# A nanobody against a BetR N-terminal domain protein

Target, the transcription regulator BetR N-terminal domain-containing protein of Boudabousia marimammalium: MGKINTLVTSRVNDWLESTGVRQVALGQSLGISQPQISRRLKGQISWTLGDVEKLAELGALSTPLIDEGDDE

Starting nanobody (VHH): QVQLVESGGRLVQTGGSLRLSCAASGDTFSIKGMGWFRQAPGKEREFVAAIYRKVDLTYYADSVAGRFTISRDNAKNTVALQMNSLKPEDTAIYYCAAAEGNEGDDDYDYWGQGTQVTVSS

The two are predicted to dock like this:
Amino acid sequence: MGKINTLVTSRVNDWLESTGVRQVALGQSLGISQPQISRRLKGQISWTLGDVEKLAELGALSTPLIDEGDDE
Amino acid sequence: QVQLVESGGRLVQTGGSLRLSCAASGDTFSIKGMGWFRQAPGKEREFVAAIYRKVDLTYYADSVAGRFTISRDNAKNTVALQMNSLKPEDTAIYYCAAAEGNEGDDDYDYWGQGTQVTVSS
Repeated sequence: MGKINTLVTSRVNDWLESTGVRQVALGQSLGISQPQISRRLKGQISWTLGDVEKLAELGALSTPLIDEGDDE
Repeated sequence: QVQLVESGGRLVQTGGSLRLSCAASGDTFSIKGMGWFRQAPGKEREFVAAIYRKVDLTYYADSVAGRFTISRDNAKNTVALQMNSLKPEDTAIYYCAAAEGNEGDDDYDYWGQGTQVTVSS
């Protein structure tokens, strides 16, 4: 999986632990099943852009996904 | 060391509405999520709904989705379950539950004593 998917997964794992949200509950919010959440978290399939938008709305992505080390 | 007390269970007619409440007290800062379960006579306890303290996110069992609404008041450490379009199949003892972690879907750490909801035809 690409570096952006790995970063999203890391953010989601941290967020799940911090909030206590269960995978089935996240799945219902994203409109996907718990197995589909599990596969994303294991890196077996990629997060969609739609998933990322919903995750951002939930606050699960607390820092930028793209490295902003350069001053732009 | 969390205590949960349910209230609001009573007899209602089919098609009616009822609001349950659950008050949490004690060391409640460790609680990350709260939910409702129910158990009918002779059946296994089943999940109904969950809500989380730090995020505005709810989750419902398929059997109640669209009819029941869970809500919270973090300032008062209370959770409510609004039950609309009630059916005889909703008859059960309703239990409030609270979790400190995100382990297992039914692995909640604290449980109330239950409140009886009876839906008559």

The site centred on a short target loop, G20, V21 and R22, between a helix carrying W15 through T19 and another carrying V24, A25 and Q28, with helical L58 nearby. The binder's CDR1 lay at the end of the first helix, CDR2 spanned the loop and both helices, and CDR3 reached R22. Numbering runs sequentially along each chain, without an antibody scheme, and all mutations were in the binder.

All structures and effects came from comparing computer predictions, and none was measured. Each variant was judged against the best design so far, called the reference.

## CDR2 over the target loop

The first variant combined Y to F at position 52 with N to G at position 102. Binder Y52 had rested on target G20, V21 and A25 and hydrogen-bonded to the R22 backbone, while binder N102 had touched G20 and bonded to the L16 backbone. The pair was predicted to diminish binding sharply, and no reliable pose emerged. Both mutations removed a hydrogen-bonding group, so either could have been responsible.

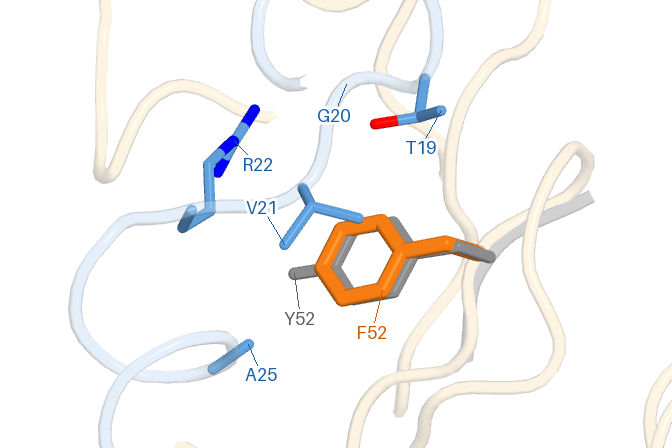
Y to F at position 52, overlaid on the earlier pose, with the old side chain gray, the new one orange and target T19 to R22 and A25 blue. The close-ups each come from a single predicted structure, whose polar contacts are dashed; the text counts only contacts that most of the models share.

Next came L to I at position 57, where the leucine had lain against target A25 and L58. This was predicted to boost binding, and the variant became the reference. Isoleucine kept L58 and exchanged A25 for W15 and V21. Branching closer to the backbone probably suited the shape of this hydrophobic patch.

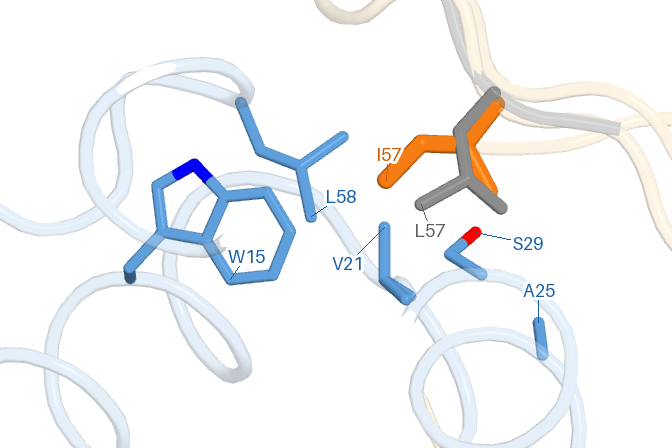
L to I at position 57, with target W15, V21, A25 and L58.

Y to F at position 52 was then tried alone, taking the hydroxyl off the ring that covered the target loop. Predicted binding diminished. Phenylalanine still covered G20, V21 and A25 and touched R22, but the hydrogen bond was gone, and binder I57 lost target V21. The hydroxyl likely fastened the ring to the loop's backbone.

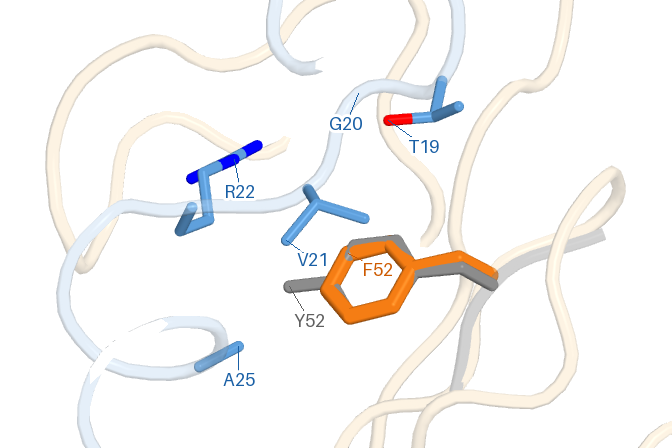
Y to F at position 52, with target G20, V21, R22 and A25.

I to L at position 57 was paired with Y to F at position 108, in CDR3. The isoleucine had contacted target W15, V21 and L58, and the tyrosine had only grazed R22. Together they were predicted to diminish binding. Leucine returned to A25 and L58, phenylalanine still grazed R22, and binder E103 lost its backbone bond to that arginine. Undoing the earlier gain at 57 was a plausible cause, though position 108 may have contributed.

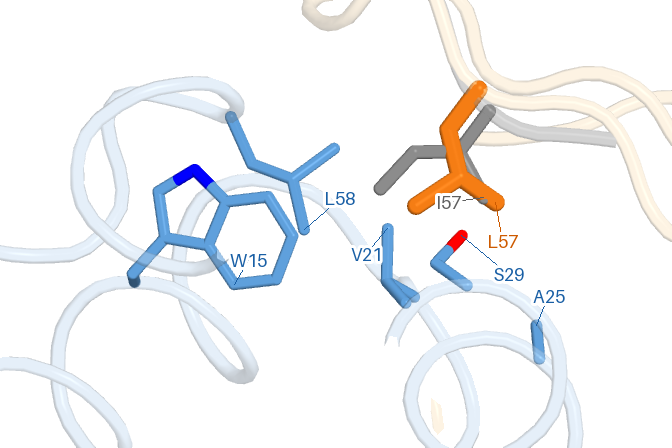
I to L at position 57, with target W15, V21, A25 and L58.

Y to R at position 52 put a flexible cation in place of the ring bonded to the target loop. The predicted result was greatly diminished binding, with no dependable pose. Arginine can donate hydrogen bonds, but presumably could not reproduce the ring's fit against G20 and V21.

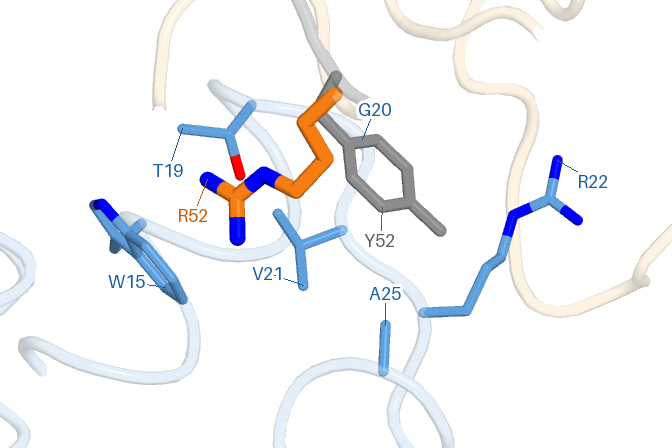
Y to R at position 52, overlaid on the earlier pose, with target W15, G20, V21 and R22.

## CDR1 and CDR2 along the helices

K to N at position 54 changed a residue that just brushed target S18. Predicted binding was essentially unchanged, and the reference kept its lysine. Asparagine made no consistent contact, suggesting that little depended on this side chain at that stage.

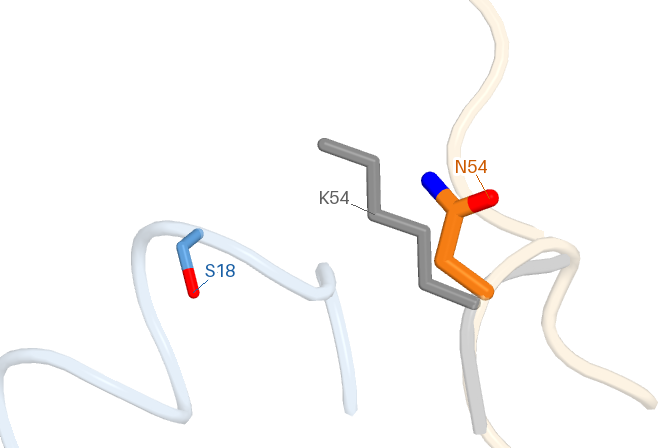
K to N at position 54, with target S18.

Another variant joined K to L at position 32 with Y to E at position 59. The lysine had bonded to the target's E17 backbone and lain along S18, T19 and G20; the tyrosine had covered V24, A25 and Q28. The combination was predicted to boost binding, and both mutations were carried forward. Leucine kept T19 and G20, and glutamate kept V24 and A25. Although each touched less, binder K54 and N102 gained hydrogen bonds to the backbones of target S18 and V21, respectively. The binder may have settled more snugly around the loop, but neither mutation could be credited separately.

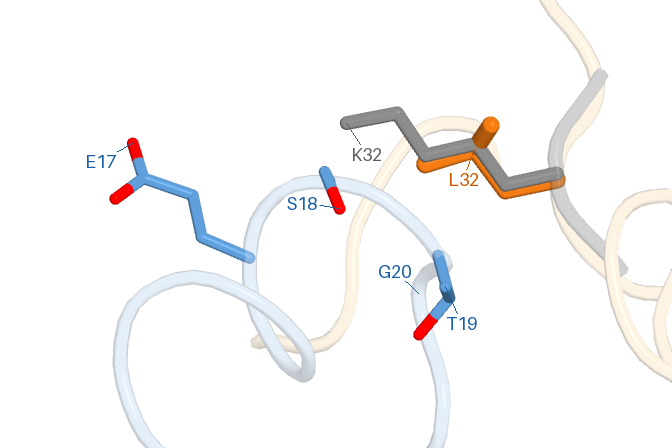
K to L at position 32, with target E17, S18, T19 and G20.

Y to D at position 52 replaced the ring over target G20, V21 and A25 with a short acid. Binding was predicted to diminish steeply, and the complex could not be placed with confidence. Aspartate was probably too small to cover the loop and, when charged, could not donate a hydrogen bond as the hydroxyl could.

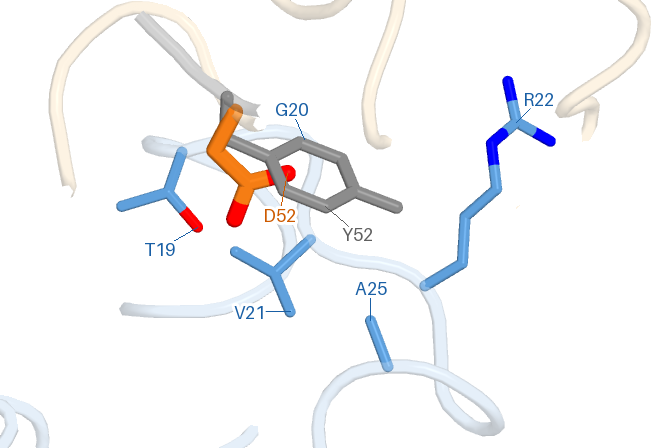
Y to D at position 52, overlaid on the earlier pose, with target G20, V21, R22 and A25.

## CDR3 and target R22

By now binder Y108 lay against target R22, and the next mutation was Y to E at position 108. It was predicted to diminish binding severely. The glutamate found no stable partner, and binder N102 lost target L16, G20 and V21, although binder E59 gained a salt bridge to R22. An aromatic face beside the arginine apparently supported CDR3 in a way that an opposite charge could not.

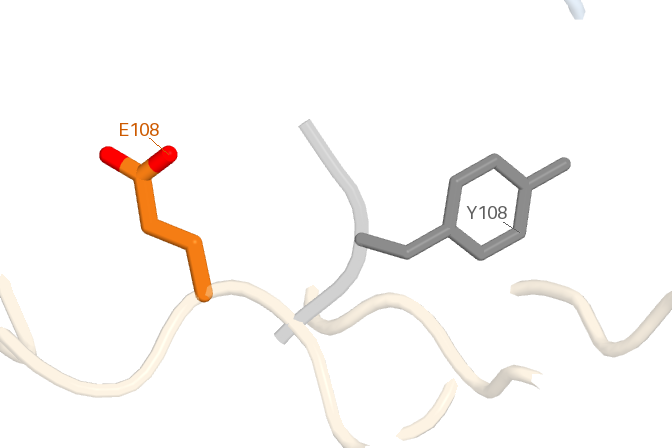
Y to E at position 108, with the old binder overlaid on the new pose and no target residue near enough to draw.

Y to F at position 52, the residue bonded to the target's R22 backbone, was next combined with D to Y at position 106, which had no regular contact. The prediction was for diminished binding. F52 kept its packing without the bond, Y106 only skimmed target V24, and binder N102 lost its bond to V21. The added ring evidently did not make up for the missing hydroxyl.

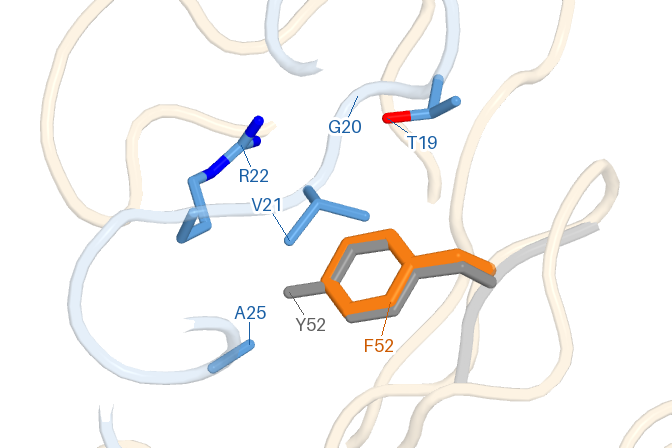
Y to F at position 52, with target G20, V21, R22 and A25.

Y to F at position 52 and Y to E at position 108 together altered both tyrosines touching target R22. This variant was predicted to diminish binding greatly and gave no credible pose, consistent with the cost of each mutation alone.

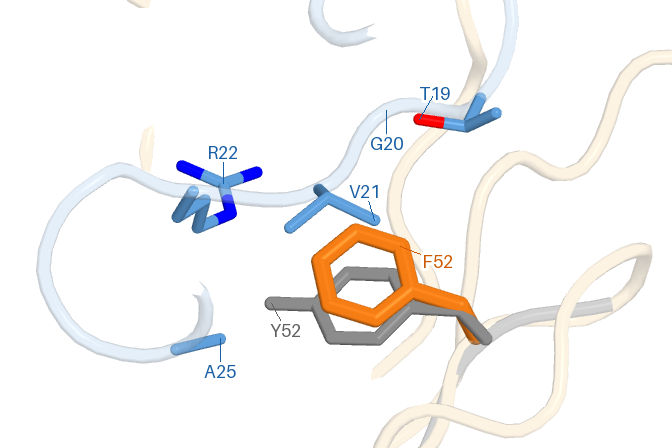
Y to F at position 52, overlaid on the earlier pose, with target T19 to R22 and A25.

E to K at position 103 came with D to Y at position 106. The glutamate's backbone had bonded to target R22, while the aspartate had no lasting partner. Modelled binding diminished. Y106 lay against R22 and hydrogen-bonded to it, but K103 lost contact. Removing two acids and adding a base near an arginine may have outweighed the new bond.

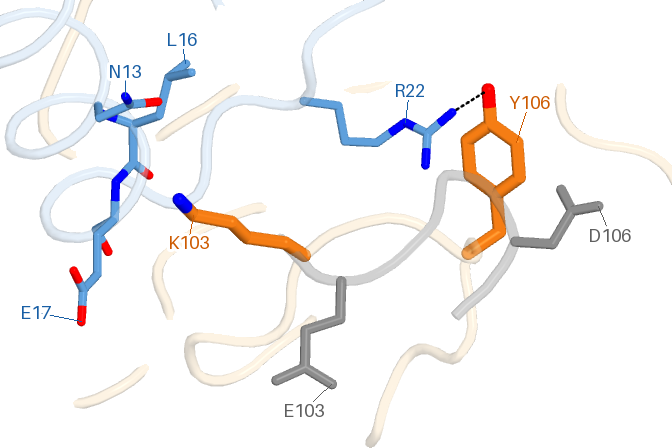
E to K at position 103 and D to Y at position 106, with target N13, L16, E17 and R22.

Y to F at position 52, over the target loop, was also paired with G to R at position 104, whose backbone had bonded to target R22. A large drop in binding was predicted. Both positions lost their hydrogen bonds, R104 scarcely reached R22, and binder N102 let go of V21. Since phenylalanine alone had cost less on an earlier reference, a bulky cation replacing glycine probably added to the damage.

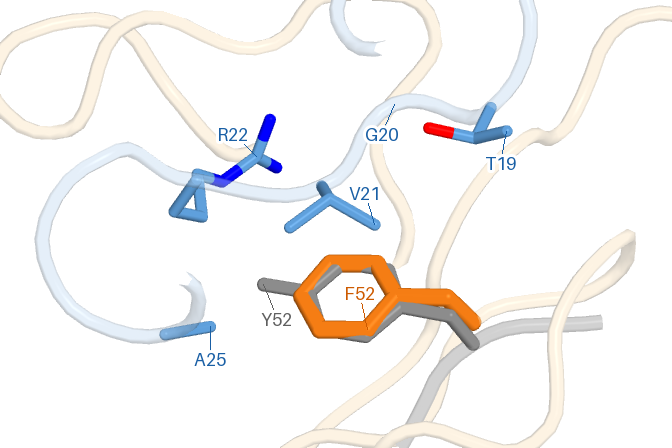
Y to F at position 52, with target G20, V21, R22 and A25.

## The L58 patch and the arginine flank

I to F at position 57 accompanied D to N at position 107. The isoleucine had fitted against target W15, V21 and L58, and the aspartate had lightly touched R22. These mutations were predicted to diminish binding heavily, leaving no trustworthy pose. The ring may have crowded the patch, or the lost charge may have mattered near R22; the pair could not distinguish these.

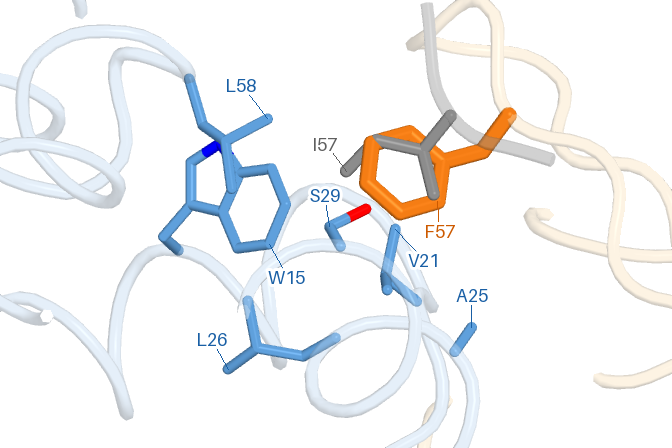
I to F at position 57, with target W15, V21, A25 and L58.

E to F at position 59 was made with Y to W at position 108. The glutamate had rested on target V24 and A25, and the tyrosine on R22. Predicted binding was boosted, making this the reference. The pose shifted: F59 contacted V21, A25, S29 and L58, W108 stayed on R22, and binder framework residue F47 gained V24, A25 and Q28. Meanwhile binder Y52 lost A25, I57 lost W15, and Y60 lost its backbone bond to Q28. Fuller burial of the hydrophobic patch and a broader ring beside the arginine could both have helped.

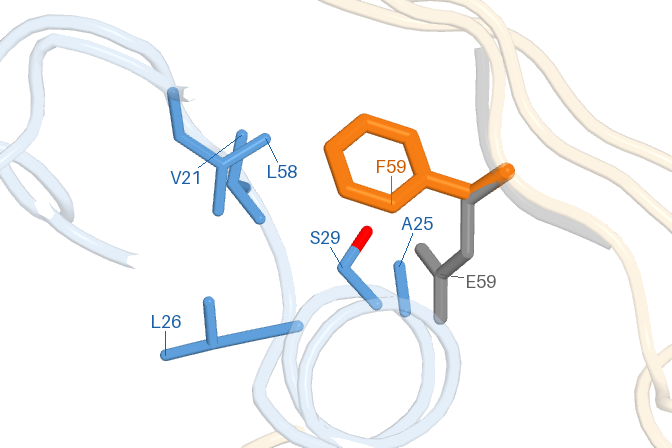
E to F at position 59, with the old binder overlaid on the new pose, beside target V21, A25, S29 and L58.

Y to F at position 52 was then joined by W to E at position 108, changing the residue bonded to the target loop and the ring against R22. Binding was predicted to diminish drastically. The binder took a different pose, with F52 on target I4 and V8 and E108 lacking a steady contact. Losing both holds on R22 likely released it from the site.

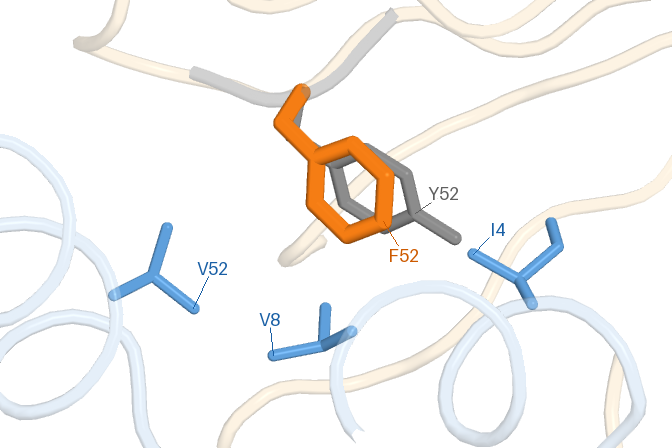
Y to F at position 52, with the old binder overlaid on the new pose, beside target I4, V8 and V52.

## The interface as a whole

The best design overall carried L32, I57, F59 and W108: QVQLVESGGRLVQTGGSLRLSCAASGDTFSILGMGWFRQAPGKEREFVAAIYRKVDITFYADSVAGRFTISRDNAKNTVALQMNSLKPEDTAIYYCAAAEGNEGDDDWDYWGQGTQVTVSS

It was predicted to bind far better than the starting nanobody, with moderate confidence in the modelled interface.

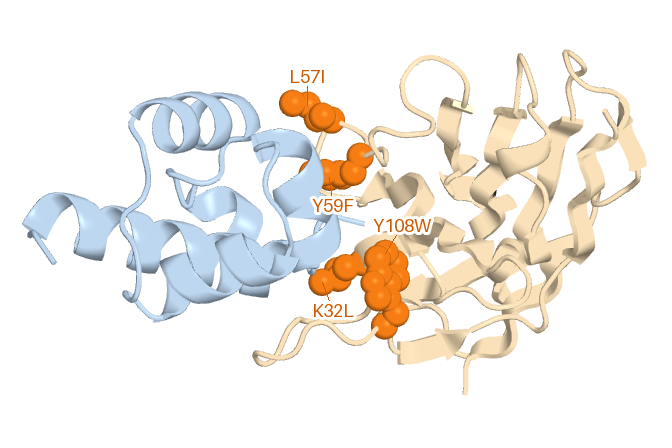
The final complex, with the target pale blue, the binder pale orange and the side chains that differ from the start as orange spheres.

The predictions favored a binder that held the target loop from both sides. Position 52 wanted tyrosine, with its ring on G20 and V21 and a hydrogen bond to the R22 backbone. Position 108 favored an aromatic against R22, which in the final model also met the backbones of binder E100 and D107 and formed a salt bridge with D109. Binder N102 bonded to the target's V21 backbone, and D106 to those of Q23 and V24.

Around the loop, the predictions favored hydrophobic cover: isoleucine at 57 on target L58, with binder F59 and F47 along the second helix and L32 and V55 at the end of the first. Of the retained mutations, only isoleucine was tested alone. The predictions argued against replacing Y52 or putting glutamate at 108 and, less certainly because these came in pairs, against phenylalanine at 57 or making CDR3 less acidic or more basic near target R22.